Fitting a nanobody to a Pirellulaceae protein

The surface this nanobody covers is a patch of strands, bordered by loops and a little helix, where hydrophobic side chains mix with charged ones. It belongs to a putative transmembrane region and signal peptide protein from Pirellulaceae.

Target: MSRYSMFAVLPCLVFASIVPAQGDEHTQPLLKRLAGVWDVEEGVNQGEEIPEDELEGTIMKIEKNMIITYDREKREVYRALFTVDETKKPVQIDMTTEMKGMPPMKSLGIIQMEEGDEFELCYALPGADRPKEFQSPKGSKVMLFEAERED

Starting nanobody: EVQLVESGGGLVQPGRSLTLSCAASGFTFNLDPMGWYRQAPGKQRELVAAIISDYGSYADSVKGRFTISRDNAKNSIYLQMNSLRPEDTALYYCAKYSSGFSSNFYPENVDYWGQGTQVTVSS

In silico complex, binder last:
């Protein structure tokens, strides 16, 4: 979680150890830090790595409590409302998909953000238990994605 | 090449049952979401049931009467249709979506369609 582990105070210095301003990413709710557009860099589907040519160009757009995933052809392939529980470790995320004419489906997951530029999302397919670790073993009903913030 | 072949349609009386089958080939069957759609004369194609892994979801119009299932050993999905009604008359299609992103079952996101099998419910 810490971006700066060194604190140095010199009268005529100001080096990389400057204390960040109050209210920066270390004190913001995870919901706010997730906001933005993210490139999906890696994915594992129930133990099988998703090929790069299928994953290339896939983005997750996160705004408020909504995740929308688009493929490289800009088709919407996933849409969910989500909530996070930062009192849990790993942080828990509950995603509820909405689709016209069908009942909502719920996926239970865990999420972690590293340095504000990358997150891992690990979630169970509908009907399966929340994963406890960031992995997608063969035979599991678990998806694992890594995403990097698009600049 | 991906192929989806439906079978099991026919003409039946109201209240009777049918089982539709869809045999799949050319992809990693047990990882990909699949579904059944239907199109009645003069209507738009509509999602009837979808399956992700072993989890089935149903349109309100068929809930409690239809059951979707998957047999990974036979690379097949099925639609058990009980208590059939005249309004269930339609051409039924098997559909395959791409892996990994498939909570959005819009027909425009279907990668492959089958040829369809006709179900007619009539006295």
């Amino acid at each position: 979680m810490s971006r700066y582990s060194m604190f140095a105070v010199l009268p005529c210095l100001v080096f990389a150890s400057i204390v960040p301003a109050q209210g920066d990413e270390h004190t913001q709710p995870l919901l706010k830090r997730l906001a933005g557009v993210w490139d999906v860099e890696e994915g594992v589907n129930q133990g099988e790595e998703i090929p790069e040519d299928e994953l290339e160009g896939t983005i997750m757009k996160i705004e408020k409590n909504m995740i929308i995933t688009y493929d490289r052809e800009k088709r919407e392939v996933y849409r969910a409302l989500f909530t996070v529980d930062e009192t849990k470790k790993p942080v828990q995320i509950d995603m509820t998909t909405e689709m016209k004419g069908m009942p909502p489906m719920k996926s239970l997951g865990i999420i972690q953000m590293e340095e504000g530029d990358e997150f891992e999302l690990c979630y169970a397919l509908p009907g399966a238990d929340r994963p406890k670790e960031f992995q997608s073993p063969k035979g599991s009903k678990v998806m694992l994605f890594e995403a990097e913030r698009e600049d | 090449e991906v192929q989806l072949v439906e079978s099991g349609g026919g003409l039946v009386q109201p209240g009777r049952s049918l089982t539709l089958s869809c045999a799949a080939s050319g992809f990693t069957f047990n990882l990909d979401p699949m579904g059944w759609y239907r199109q009645a004369p003069g209507k738009q194609r509509e999602l009837v049931a979808a399956i992700i892994s072993d989890y089935g979801s149903y349109a309100d119009s068929v809930k409690g009467r239809f059951t979707i299932s998957r047999d990974n050993a036979k690379n097949s999905i099925y639609l058990q249709m009980n208590s059939l009604r005249p309004e269930d008359t339609a051409l039924y299609y098997c559909a395959k979506y791409s892996s990994g992103f498939s909570s959005n079952f819009y027909p425009e996101n279907v990668d492959y369609w089958g040829q369809g099998t006709q179900v007619t419910v009539s006295s």

All structures and binding effects here are computed rather than measured. Edits are always to the binder, mostly in its three binding loops (CDR1 to CDR3), and each mutant is compared with the parent sequence, the best design so far.

Q: How would you describe the impact of Y55Q/D111Q on binding?

A: Negative, the prediction says. In CDR2, Y55 rests against target M105, P126 and G127, and glutamine loses G127. Position 111 in CDR3 has no lasting contact either way, so the missing ring is the likelier cause.

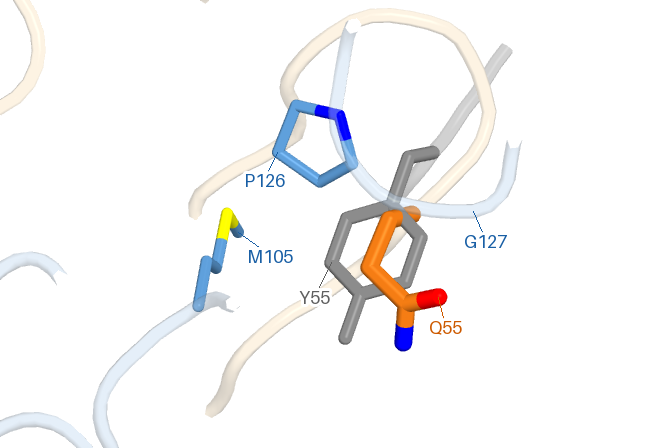
Y55Q beside target M105, P126 and G127, with the old side chain gray, the new one orange and target residues blue. Each close-up shows one of several predicted models, with close polar atoms joined by dashes; the text goes by what most predictions agree on, which may be fewer bonds.

Q: True or false: G100Y/N104M changes binding very little.

A: True, as modelled. In CDR3, Y100 reaches target I50 and hydrogen-bonds to E54. Binder M104 trades hydrogen bonds with target E76 for wider packing and a backbone bond to V77. Gains and losses may cancel, and the parent sequence stays.

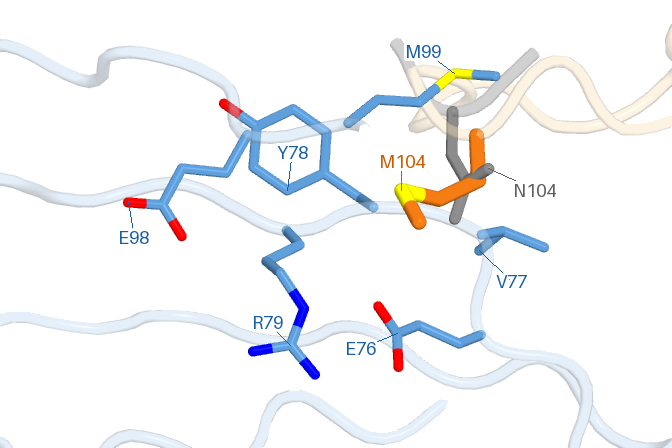
N104M with target E76, V77, Y78 and M99.

Q: Is L31S/F101S favourable or unfavourable for binding?

A: Strongly unfavourable, by prediction. F101 in CDR3 sits among target L55, T58, T69, V77 and F145, while serine only grazes V77. In CDR1, S31 swaps packing against target Q46 and E48 for a hydrogen bond to Q46. Uncovering the largely hydrophobic patch under the ring probably costs most.

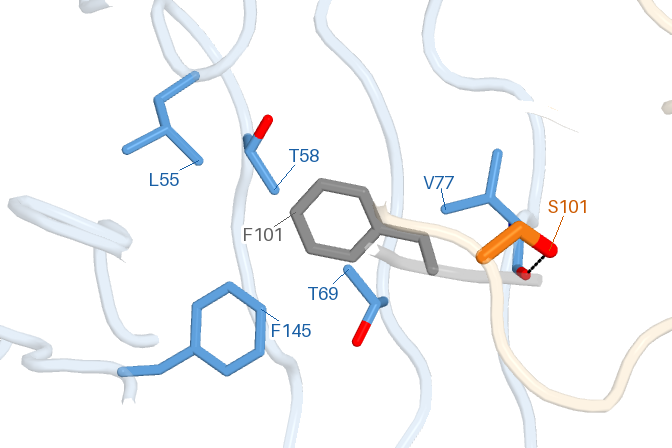
F101S with target L55, T58, T69, V77 and F145.

Q: What impact does T28R/D54S/A59V/F105V have?

A: A large negative one is predicted. S54 in CDR2 loses the salt bridge to target K141, and V105 in CDR3 keeps target M99 but no longer reaches M105. Binder position 59 stays marginal. A new salt bridge from R28 in CDR1 to target E48 apparently cannot compensate.

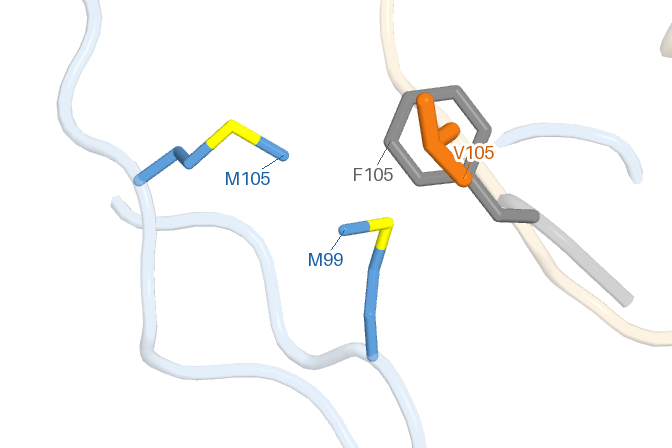
F105V with target M99 and M105.

Q: True or false: A50N/S102W leaves binding much as it is.

A: False; predicted binding deteriorates. W102 in CDR3 spreads over target T58, T69, V77, Y78 and F145, but binder F101 loses V77, suggesting that the rings compete for one patch. N50 in CDR2 also puts a polar group near the target's methionines.

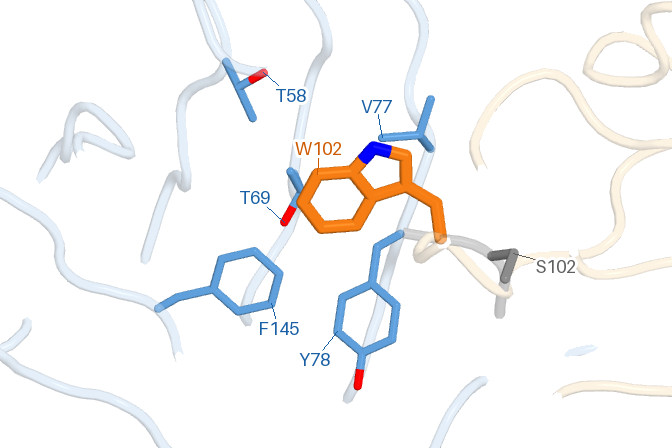
S102W with target T58, T69, V77, Y78 and F145.

Q: Is G100E/F105L favourable or unfavourable?

A: Neither; it looks neutral in the model and is not kept. Binder L105 preserves packing with target M99 and M105, so a ring seems optional there. Binder E100 approaches the like-charged target E54 without an evident net penalty.

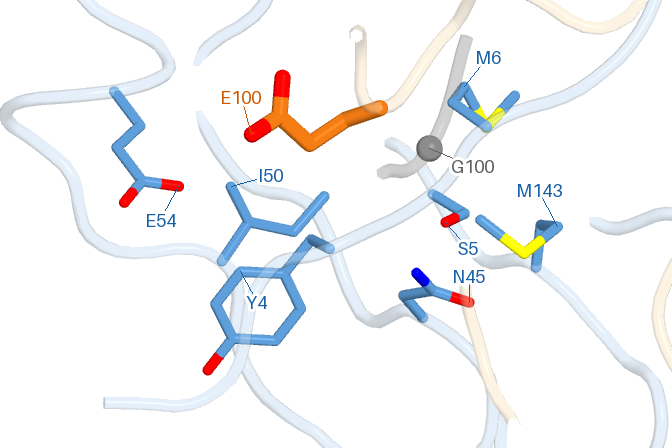
G100E with target N45, I50, E54 and M143.

Q: How would you describe the impact of L31N/N104S/F105E/N109Q?

A: Very negative, according to the prediction. The edits replace two hydrophobic binder residues, L31 and F105, and two asparagines that hydrogen-bond to target E76. Glutamate plausibly suits the target's methionines poorly, but this mutant cannot be placed reliably, so its contacts are unknown.

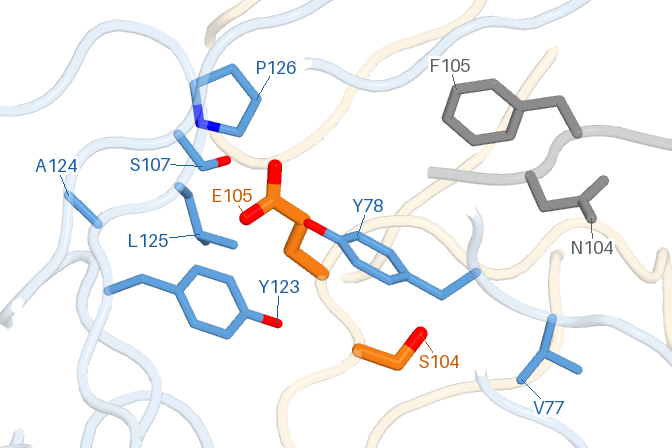
F105E and N104S laid onto the parent's pose, with target V77, Y78, Y123 and L125.

Q: True or false: S57Y/S99R makes little difference to binding.

A: False; predicted binding improves, and this becomes the parent sequence. S57 in CDR2 hardly reaches target M102, P103 and M105, whereas tyrosine lies against all three and hydrogen-bonds to the P103 backbone. R99 in CDR3 meets target E54, though near the positive R72. Filling out the methionine-rich surface is a plausible source of the gain.

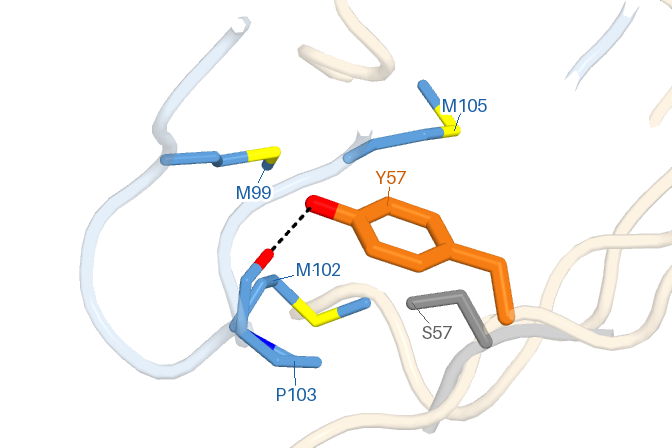
S57Y with target M99, M102, P103 and M105.

Q: Would you call Y58E/R99S favourable or unfavourable?

A: Unfavourable, as computed. Returning binder position 99 to serine removes its contact with target E54, while position 58 in CDR2 only skims target M102 and P103 either way. The arginine may be useful, although the new glutamate could share the blame.

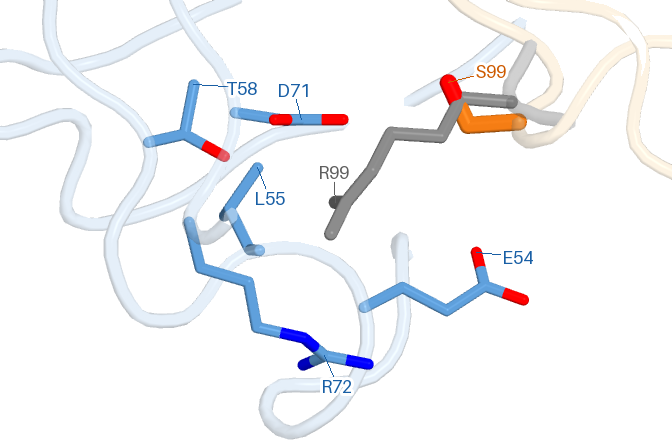
R99S with target E54, D71 and R72.

Q: What is the impact of G100S/F101Y on binding?

A: Positive in the model, and both edits carry forward. Binder S100 hydrogen-bonds to target E54. F101, which in this parent packs only against target T58, gives way to a tyrosine that hydrogen-bonds to T58 and contacts E54, L55, V77 and F145. A ring with a polar tip seems well matched to this mixed surface.

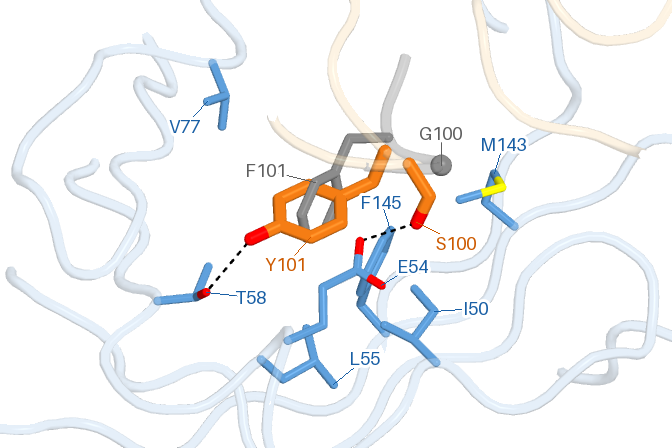
F101Y and G100S with target E54, L55, T58, V77 and F145.

Q: True or false: L31T/S102K/S103L/N109R changes binding very little.

A: False; predicted binding deteriorates sharply, and the pose shifts. Binder positions 102 and 103 lose hydrogen bonds to the target V77 backbone, although L103 finds new packing. Binder R109 gives up the bond to target E76 and sits by the like-charged R75, while binder T31 loses leucine's packing. Any of these could contribute.

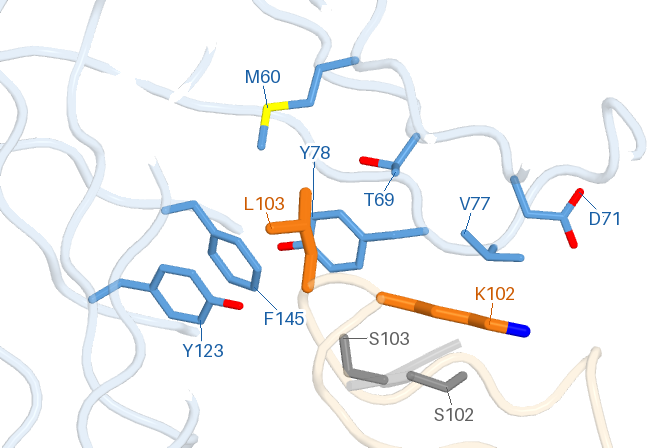
S103L and S102K with target M60, V77, Y78, Y123 and F145, the old binder laid onto the new pose.

Q: Is R99H/Y101K favourable or unfavourable?

A: Highly unfavourable, the model says. In the current parent, R99 forms a salt bridge with target D71, which histidine abandons for N45. Binder K101 loses the ring's packing and lies near the positive target R75. The pose shifts, perhaps because two neighbouring anchors go at once.

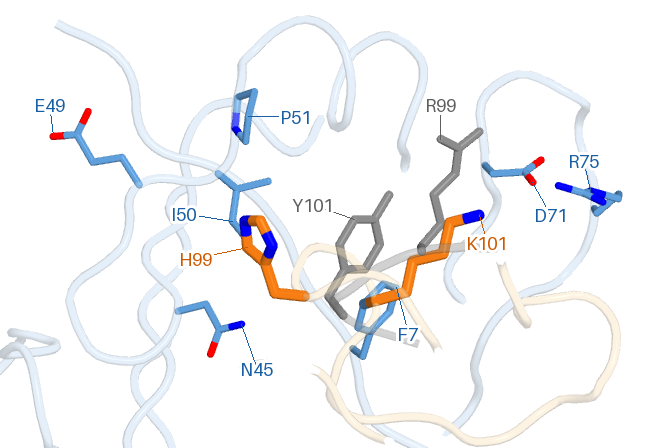
Y101K and R99H with target N45, I50, D71 and R75.

Q: How would you describe the impact of D32Y/S102N/S103L/Y106K?

A: Positive, by prediction, giving a new parent sequence. Here binder L103 keeps serine's backbone bond to target V77 and its packing with Y78, while binder N102 trades a hydrogen bond for packing against V77. Y32 in CDR1 and K106 in CDR3 make only glancing contact, the latter giving up its hold on target M99 and K100. Elsewhere, binder L31 gains a backbone bond to target N45, and binder F105 meets target M105. The contacts do not clearly explain the gain.

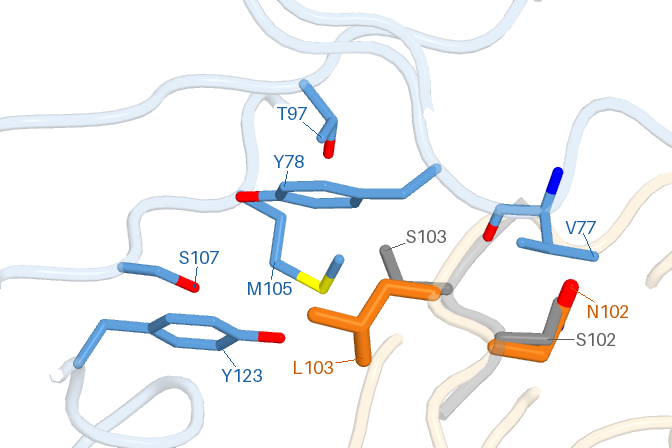
S103L and S102N with target V77, Y78 and Y123.

Q: True or false: Y57M/N104Y has little effect on binding.

A: False; modelled binding weakens. Binder M57 keeps target M102 and M105 but loses both packing and the hydrogen bond with P103. Binder Y104 touches more surface yet drops the bond to the target E76 backbone. Extra bulk seems a poor substitute for these hydrogen bonds.

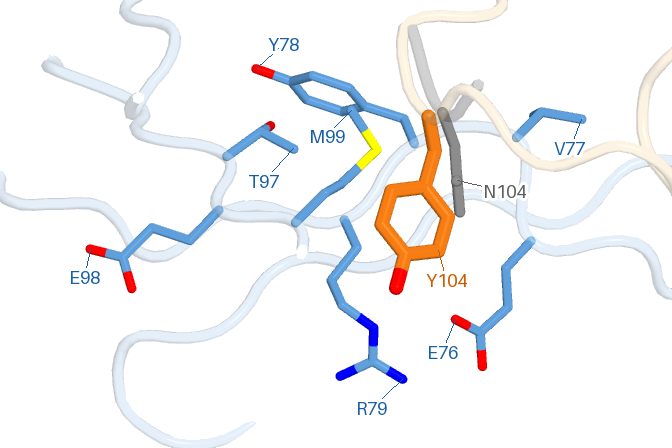
N104Y with target E76, V77, Y78, R79, T97 and M99.

Q: Is Y57F/S100R favourable or unfavourable?

A: Unfavourable, as predicted. Lacking the hydroxyl, binder F57 loses the bond to target P103 and lies against M105 and P126. Binder R100 gains a salt bridge to target E54, but its neighbour Y101 loses packing with target E54 and L55. Either edit could be responsible.

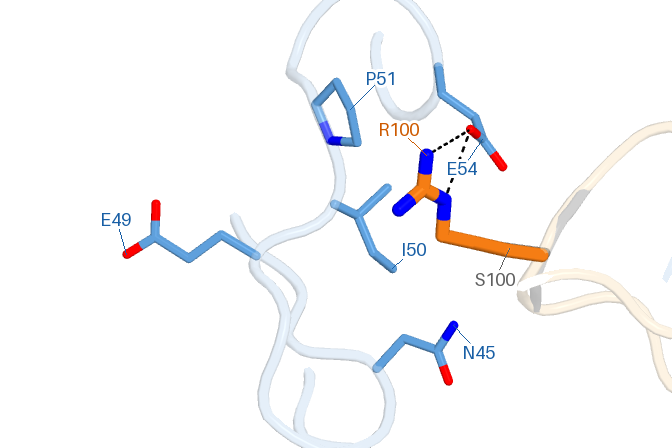
S100R with target N45, I50, P51 and E54.

The best design carries D32Y/S57Y/S99R/G100S/F101Y/S102N/S103L/Y106K. It is predicted to bind far better than the start, with a confidently modelled interface.

Final nanobody: EVQLVESGGGLVQPGRSLTLSCAASGFTFNLYPMGWYRQAPGKQRELVAAIISDYGYYADSVKGRFTISRDNAKNSIYLQMNSLRPEDTALYYCAKYSRSYNLNFKPENVDYWGQGTQVTVSS

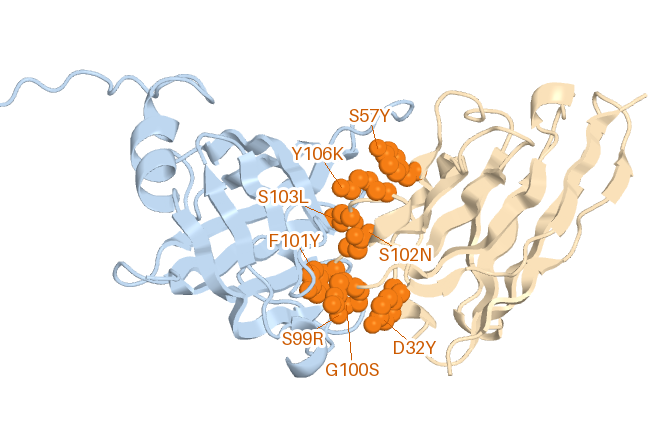
The final complex, with the target pale blue, the binder pale orange and side chains that differ from the start as orange spheres.

What does this target want? Every mutant combines edits, so preferences at single positions are inferences. In CDR3, the predictions favour an aromatic residue at 101, especially tyrosine, against target L55, T58, V77 and F145, supported by binder S100 bonding to target E54 and binder R99 pairing with target D71. Binder positions 103, 104 and 109 hold the target backbone at E76 and V77, and position 105 suits phenylalanine or leucine against the target's methionines.

Outside CDR3, they favour tyrosine at 57 for target P103, tyrosine at 55 for P126 and G127, aspartate at 54 for K141, and leucine at 31 beside target N45 and E48. They disfavour designs with a small or positive residue at 101, a second large ring at 102, valine or glutamate at 105, or no tyrosine hydroxyl at 57.